# Changing a nanobody against a catfish chemokine-like protein

The target is a chemokine interleukin-8-like domain-containing protein from Siluroidei.

Target sequence: MLRKLKNTDATMSNAVAALLVFTALLWNNAQAFSNNAADCCLTTTDTFVPRRIVESYIIQTIESGCPIPATVFITKRNRKLCSPPANDLRYPWVMKLIEYMDNRNSKSKGAQ

Starting nanobody, numbered sequentially along the chain: QVQLQESGGGLVQPGGSLRLSCAASGSIDDVSLMGWYRQAPGKQREPVAISARNGGALYAEPVKGRFTISRDNAQNKVYLQMNSLKPEDTAVYYCWLILDDEELESWGQGTQVTVSS

In silico complex, binder last:
């Protein structure tokens, strides 16, 4: 009686553990792939982004696997805004906002 | 209000150099970006060089390697060293800035740069 339960429990425990590892691996791969592919900006807009609504930014490059260069601003409500790259001189406000956020992060690092 | 005063424009032969200067005055606590734009006859005003407070600089492709922007944050001055000047650099050059907390751009009245034989 005890040996049957042990073998059944071990077999079911191994199958459950394998399924959990496999689903965790699929979830991690999907999250990483989604972050690289689904989170890339495909176009940008020149719409100004007010600094009071921005939480963080990501520099999107072709070298990181995205189709275009861009500045991705993340709002305090977790919305992604696709802005021109910082080196686009037509839109100096992008560089200004990046500088503001870098300066803010430097001052607040001790508080976080 | 911010007032911008340019100087250093003039007539120069191809291959020559000019240094543009701009002084900002008024109540200026936090100038974020300073720079230079230019407008050739019959063309739209275009950016030439922009300097950030933290020392970053951007240049338009036609001027890279020939022009150098610098700024004095303590005096709120910006400079444009223009070397190896070409006839296509002929334009009115405008000093420009944006304050840190405002979207209002401030513009100088412009200084003429003419590059001709």

Every structure and binding effect described here was predicted by computation, not measured.

## Variant 1: Asn54→Arg, Gly56→Pro

In the binder's CDR2, Asn54 grazed the target's Glu99, and Gly56 its Met95. Changing both gave a predicted loss against the starting design, which remained the incumbent. No reliable pose emerged; proline may have denied the loop a shape that glycine allowed.

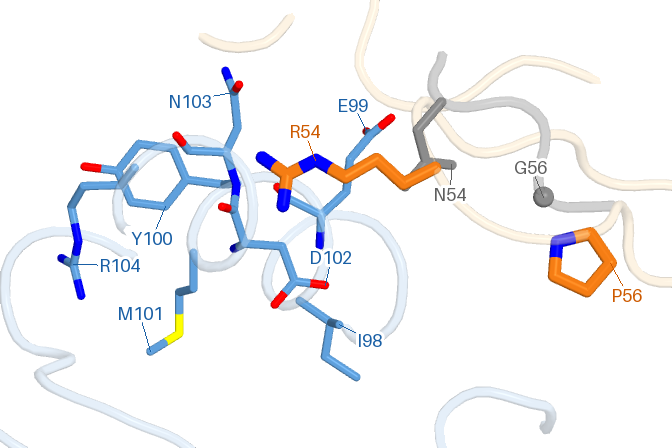
Asn54→Arg and Gly56→Pro laid onto the earlier pose near target Glu99, Asp102 and Asn103, with old side chains gray, new ones orange and target residues blue. These views use one predicted model apiece and draw its polar contacts as dashes; the text follows the consensus of the predictions, so the two can differ.

## Variant 2: Leu33→Ile, Asp101→Glu

Leu33 in CDR1 rested against the target's Pro92 and Lys96, while Asp101 in CDR3 brushed its Arg51. The result was a predicted loss. Both changes were conservative, yet the binder's placement became uncertain, leaving no contacts to explain why.

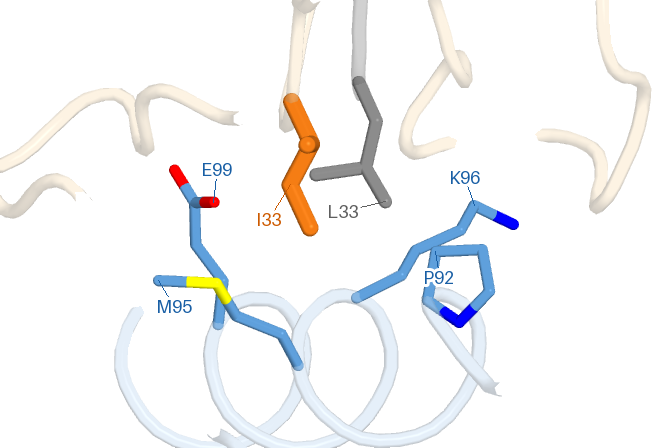
Leu33→Ile beside target Pro92, Met95 and Lys96.

## Variant 3: Ala52→Pro, Ala57→Pro, Ile98→Leu, Leu99→Glu

Both CDR2 alanines skimmed the target's Met95, and Ala52 also its Glu99. In CDR3, Ile98 packed against target Lys96, to which Leu99 made a backbone hydrogen bond. A predicted loss followed. With no dependable pose, the cause could not be traced to any one change.

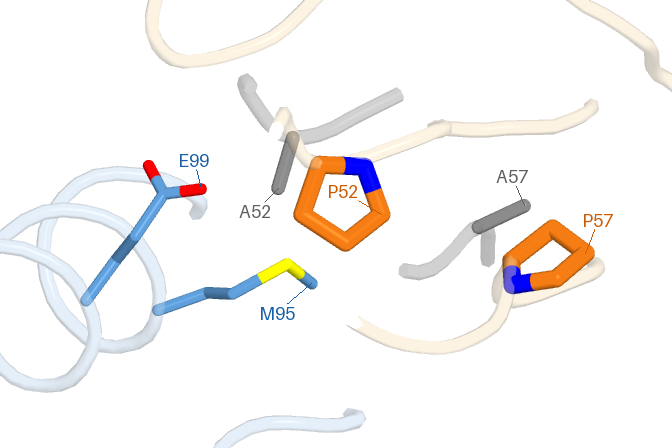
Ala52→Pro and Ala57→Pro near target Met95 and Glu99.

## Variant 4: Ala52→Tyr, Leu58→Ala, Glu102→Tyr, Glu103→Leu

Ala52 lay lightly against the target's Met95 and Glu99, and Leu58 covered its Asn87, Leu89 and Met95. In CDR3, Glu102 grazed target Lys96 and Glu103 had no regular partner. This set produced a predicted loss. Its pose was unresolved, perhaps because tyrosine crowded position 52 or alanine removed useful packing.

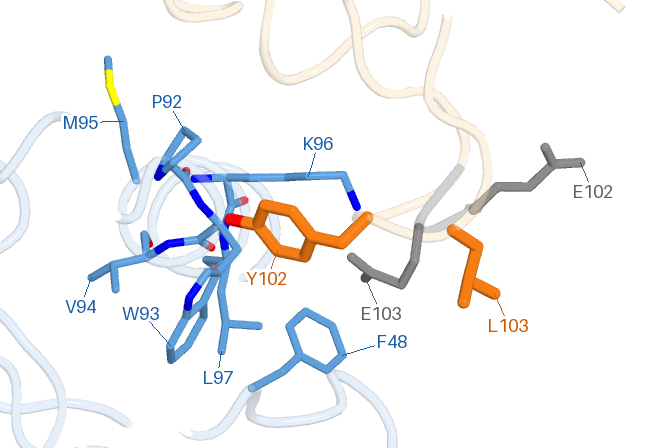
Glu102→Tyr and Glu103→Leu laid onto the earlier pose near target Phe48, Trp93 and Lys96.

## Variant 5: Leu33→Arg, Arg53→Gly

Leu33 contacted the target's Pro92 and Lys96; Arg53 in CDR2 leaned on its Glu99 and bonded to it through the backbone. The pair brought a predicted loss. No trustworthy pose was found, though arginine at 33 would plausibly have put like charges together near target Lys96.

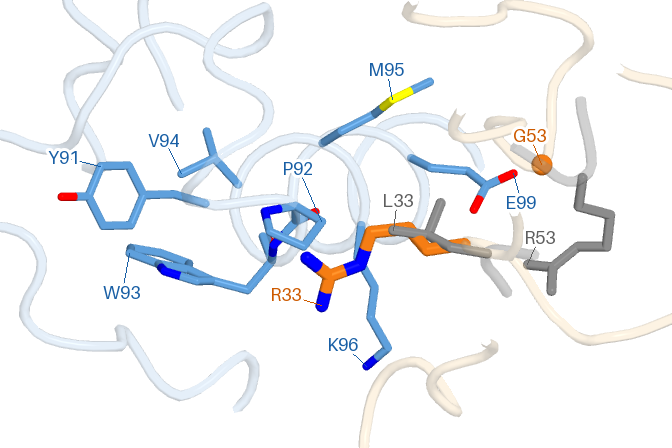
Leu33→Arg and Arg53→Gly laid onto the earlier pose near target Pro92, Lys96 and Glu99.

## Variant 6: Gly55→His

Gly55 in CDR2 had no lasting contact with the target. Histidine gave a large predicted gain, and this variant became the incumbent.

His55 packed against the target's Met95 and Ile98 and hydrogen-bonded to its Asp102. The pose shifted: binder Ala52 settled against target Met95 and Glu99, and binder Leu33 traded Pro92 for Glu99, while binder Ser32 and Leu99 lost their hydrogen bonds. Histidine probably suited the site because its ring can cover nonpolar side chains while a ring nitrogen bonds to a neighboring carboxylate.

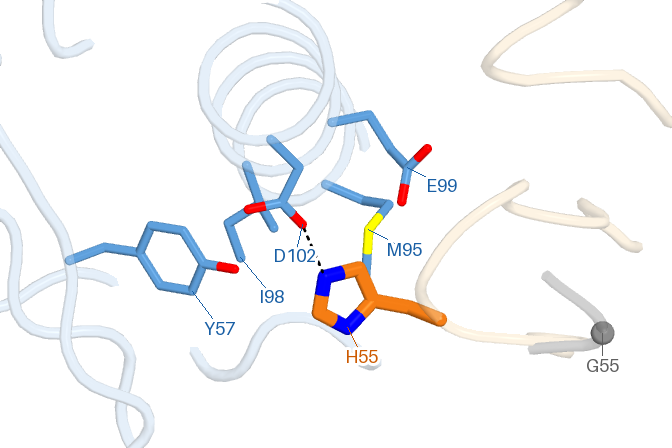
Gly55→His near target Met95, Ile98 and Asp102, with the old binder laid onto the new pose.

## Variant 7: Leu58→Asp

Leu58 in CDR2 lay across the target's Asn87, Leu89 and Met95. Against the His55 incumbent, aspartate was a predicted loss. It still reached target Asn87 and Leu89 but not Met95. Placing a charge against leucine likely cost hydration without supplying a partner in return.

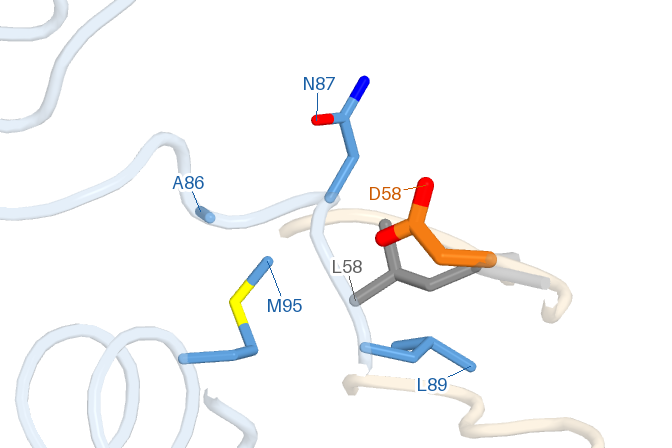
Leu58→Asp beside target Asn87, Leu89 and Met95.

## Variant 8: Asn54→Leu, Ile98→Leu

In the incumbent, Asn54 hydrogen-bonded to the target's Glu99 and Asn103 and packed against its Glu99 and Asp102. Ile98 rested on target Lys96. The changes yielded a predicted gain, and both were carried forward.

Leu54 kept the backbone bond to target Glu99 and lay across Glu99, Asp102 and Asn103, while Leu98 stayed on Lys96. Binder His55 added a backbone bond to target Glu99, although binder Glu105 lost a salt bridge with Lys96. Leucine at 54 may have fitted well over the carbon portions of these polar side chains, but neither change was tested alone.

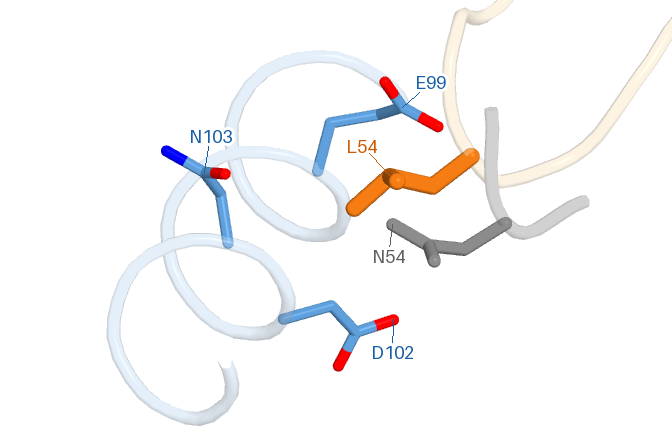
Asn54→Leu beside target Glu99, Asp102 and Asn103.

## Variant 9: Arg53→Glu, Leu54→Phe

Both CDR2 residues made backbone bonds to the target's Glu99. Arg53 also hydrogen-bonded to its Asn103, and Leu54 covered its Glu99, Asp102 and Asn103. This variant showed a predicted loss. Phe54 preserved leucine's contacts, but Glu53 dropped the Asn103 bond and may have been repelled by the acidic helix face.

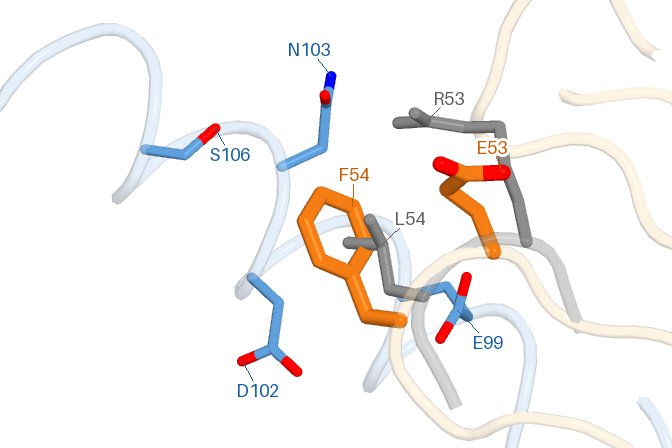
Arg53→Glu and Leu54→Phe near target Glu99, Asp102 and Asn103.

## Variant 10: Ser32→Lys, Ile50→Trp, His55→Lys, Leu99→Thr

Ser32 in CDR1 hydrogen-bonded to the target's Glu99, Ile50 in CDR2 touched its Leu89, and Leu99 grazed its Lys96. His55 engaged target Met95, Ile98, Glu99 and Asp102. A large predicted loss resulted, with no credible pose. Removing the histidine was a likely contributor, given its effect in variant 6.

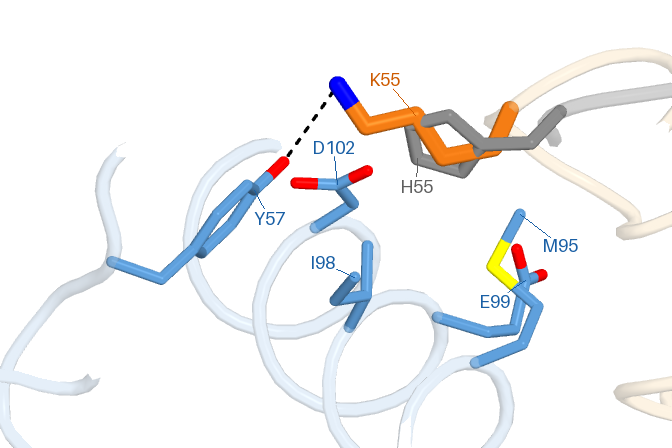
His55→Lys near target Met95, Ile98, Glu99 and Asp102.

## Variant 11: Asp100→Ile

Asp100 in CDR3 made backbone hydrogen bonds with the target's Arg51 and Lys96. This single change caused a large predicted loss. Ile100 kept the Arg51 bond and packed against target Lys96, Glu99, Tyr100 and Asn103, but binder Ser32 and Arg53 lost their bonds to Glu99. The added packing apparently could not replace a negative charge beside basic residues.

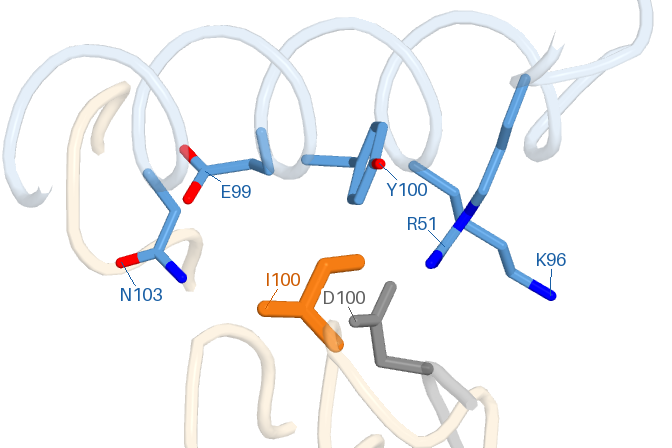
Asp100→Ile near target Arg51, Lys96 and Tyr100.

## Variant 12: Asp30→Glu, Ala52→Pro, Leu99→Asn, Glu102→Tyr

Asp30 in CDR1 and Glu102 in CDR3 had no persistent partners. Ala52 sat against the target's Met95 and Glu99, and Leu99 brushed its Lys96. Together the changes gave a predicted gain, and all entered the incumbent.

The longer Glu30 formed a salt bridge with target Lys107. Tyr102 packed against target Phe48 and Trp93 and hydrogen-bonded to the backbone of Val49. Pro52 and Asn99 kept their predecessors' contacts, and binder Val31 gained packing on target Glu99 and Asn103. New contacts or a stiffer CDR2 could explain the gain. Pro52 and Tyr102 had appeared in predicted losses earlier, so a combination's outcome need not apply to each member.

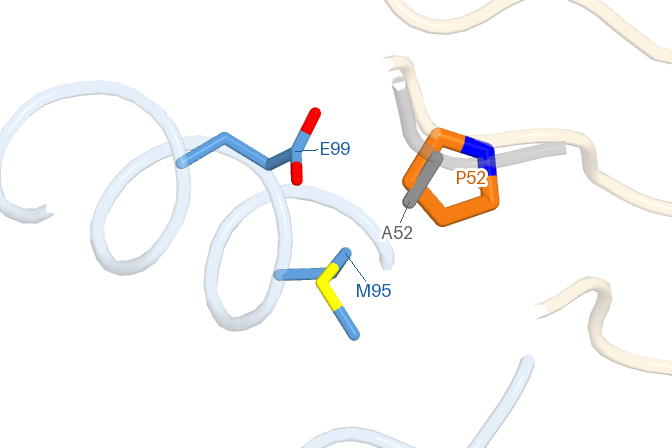
Ala52→Pro beside target Met95 and Glu99.

## Variant 13: Arg53→Leu, Tyr102→Met

Arg53 held the target's Glu99 through a backbone bond, and Tyr102 contacted its Phe48, Val49 and Trp93. Predicted binding was essentially unchanged, so the incumbent stayed. Leu53 retained the backbone bond, whereas Met102 made no stable contact. Tyrosine's contacts may therefore have been worth little, unless Leu53 offset their removal.

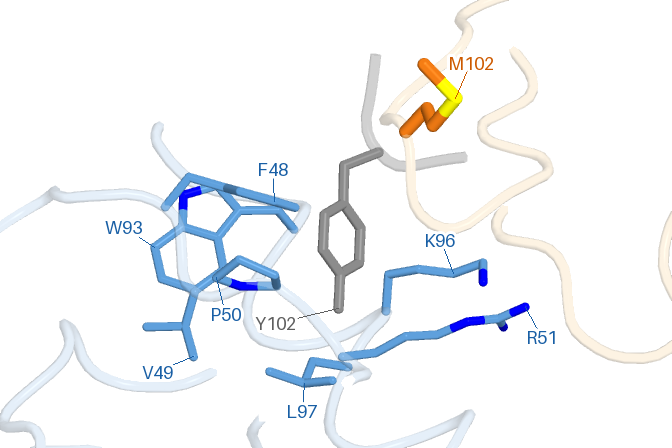
Tyr102→Met near target Phe48, Val49 and Trp93.

## Variant 14: Val31→Thr, Trp96→Phe, Asp100→Arg, Tyr102→Asp

Val31 in CDR1 touched the target's Glu99 and Asn103. In CDR3, Trp96 lay on target Pro92, Asp100 now formed salt bridges with Arg51 and Lys96, and Tyr102 reached Phe48, Val49 and Trp93. The outcome was a predicted loss. Thr31 gained hydrogen bonding to target Lys96, but the changed CDR3 residues all disengaged. Reversing the charge at 100 probably contributed.

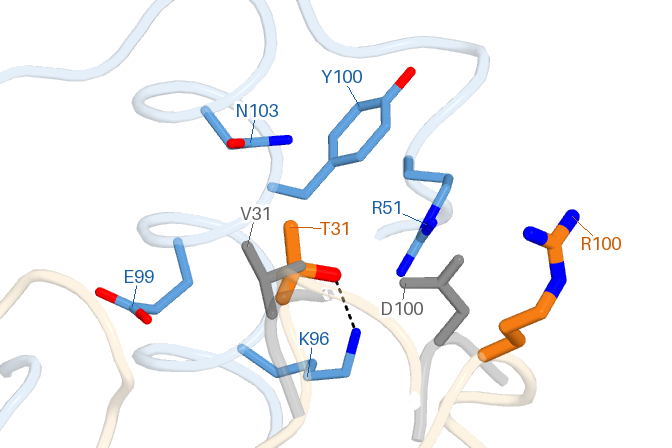
Val31→Thr and Asp100→Arg near target Arg51, Lys96, Glu99 and Asn103.

## Variant 15: Glu30→Pro, Leu33→Ile, Leu54→Gln, Tyr102→Trp

Glu30 paired with the target's Lys107, and Leu33 packed against its Pro92, Met95 and Lys96. Leu54 covered target Glu99, Asp102 and Asn103, and Tyr102 met Phe48, Val49 and Trp93. Here the predicted loss was large. Pro30 and Trp102 found no steady partners, Ile33 missed target Pro92, and Gln54 kept only the backbone bond to Glu99. The damage was probably cumulative.

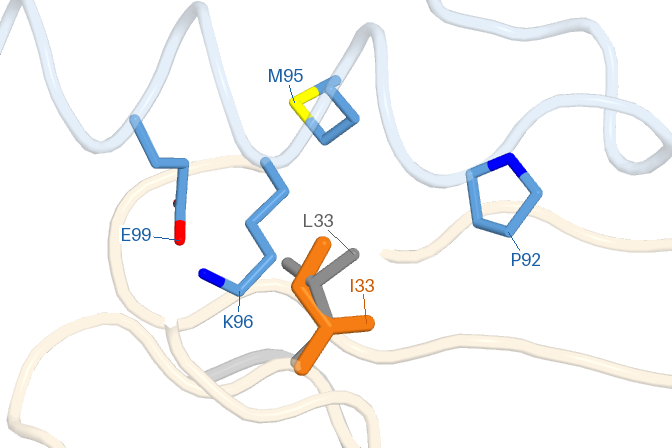
Leu33→Ile near target Pro92, Met95 and Lys96.

## Variant 16: Pro52→Val, His55→Val, Asn99→Gln, Tyr102→Asp

Pro52 and His55 shared the target's Met95 and Glu99, with His55 also reaching its Ile98 and Asp102. Asn99 skimmed target Lys96, and Tyr102 contacted Phe48, Val49 and Trp93. The variant suffered a large predicted loss and could not be placed reliably. Valine's inability to reproduce histidine's side-chain hydrogen bond may be part of the reason.

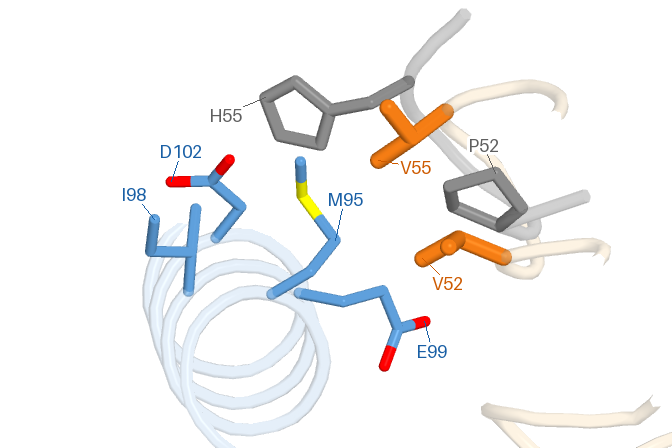
Pro52→Val and His55→Val near target Met95, Ile98 and Asp102.

## Variant 17: Leu58→Arg, Tyr102→Arg

Leu58 rested on the target's Asn87 and Leu89, and Tyr102 on its Phe48 and Trp93. The arginines brought a predicted loss. Arg58 kept leucine's contacts and added target Met95, while Arg102 only grazed Phe48. As with aspartate, a charge at 58 may have suited this largely nonpolar patch poorly, though Arg102 could share the blame.

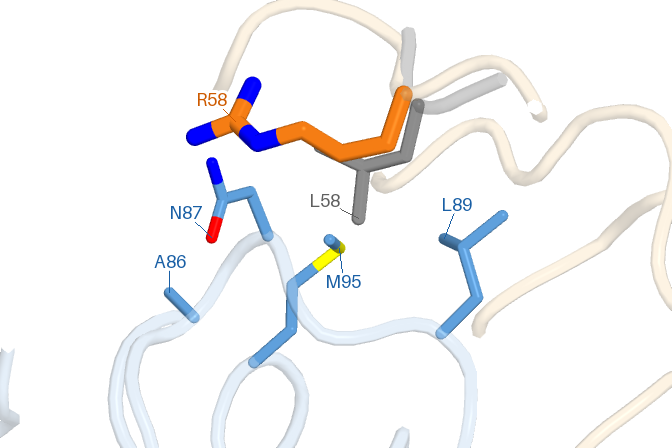
Leu58→Arg beside target Asn87, Leu89 and Met95.

## Variant 18: Leu98→Gln, Asp100→Gln

Leu98 packed against the target's Pro92 and Lys96, and Asp100 made salt bridges with its Arg51 and Lys96. Glutamine at both positions led to a large predicted loss. Gln98 merely brushed target Lys96, and Gln100 contacted Asn103 and Lys107 instead of its former partners. Losing both charge pairing and nonpolar packing likely let CDR3 slip.

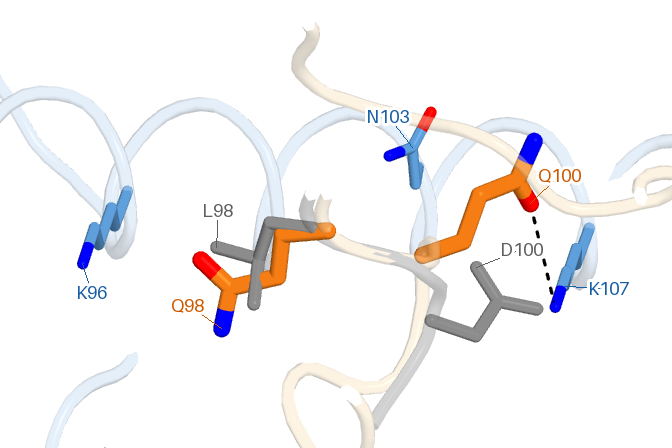
Leu98→Gln and Asp100→Gln near target Lys96, Asn103 and Lys107, with the old binder laid onto the new pose.

## Variant 19: Val31→Leu, Leu33→Gln, Leu54→Arg, His55→Met

These residues lined the target's helix: Val31 at Glu99 and Asn103, Leu33 at Pro92, Met95 and Lys96, and Leu54 and His55 from Met95 to Asn103. Replacing them gave a large predicted loss. No convincing pose remained, plausibly because so much central packing changed along with the histidine.

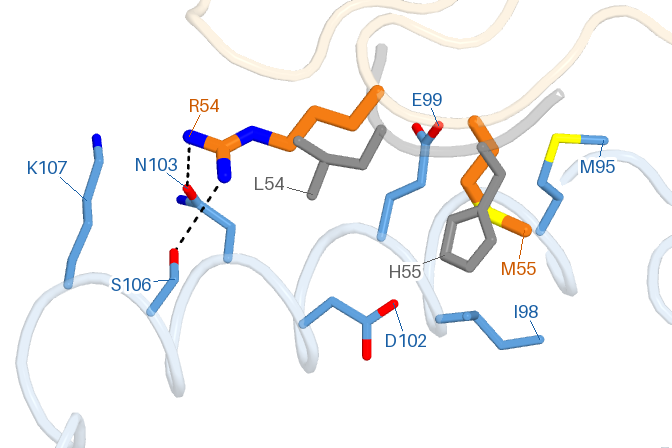
Leu54→Arg and His55→Met near target Met95, Ile98, Glu99 and Asp102.

## What the target favors

Variant 12 was the best design, a large predicted gain over the start with a confidently modelled interface. It carried Asp30→Glu, Ala52→Pro, Asn54→Leu, Gly55→His, Ile98→Leu, Leu99→Asn and Glu102→Tyr.

Final sequence: QVQLQESGGGLVQPGGSLRLSCAASGSIDEVSLMGWYRQAPGKQREPVAISPRLHGALYAEPVKGRFTISRDNAQNKVYLQMNSLKPEDTAVYYCWLLNDDYELESWGQGTQVTVSS

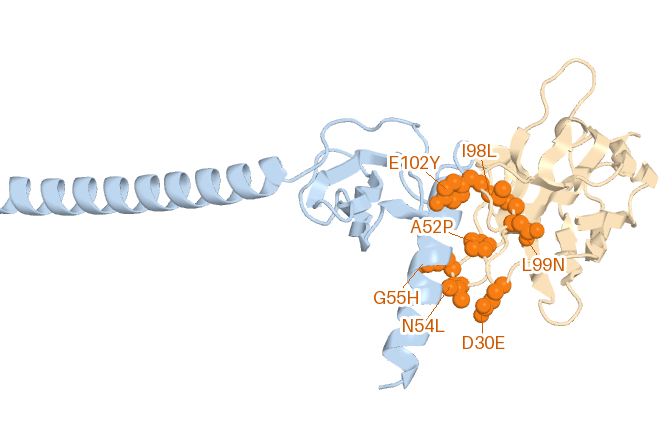
The final complex, with the target pale blue, the binder pale orange and side chains that differ from the start as orange spheres.

The predictions favor a binder that covers the target's helical face from Pro92 to Lys107. Single changes support three choices most directly: histidine at binder position 55, against target Met95, Ile98 and Asp102; aspartate at 100, beside target Arg51 and Lys96; and leucine rather than aspartate at 58, over target Leu89.

With less certainty, they favor nonpolar packing from binder Leu33, Trp96 and Leu98 around target Pro92, and from Val31, Pro52 and Leu54 around target Glu99, which also bonds to the CDR2 backbone. Binder Glu30 offers a salt bridge to target Lys107. The side chains of binder Arg53 and Tyr102 appear more negotiable.

The predictions argue against replacing His55, removing the negative charge at 100, or putting a charge at 58. They also discourage trading charge pairing for packing, since added contacts alone did not ensure a predicted gain.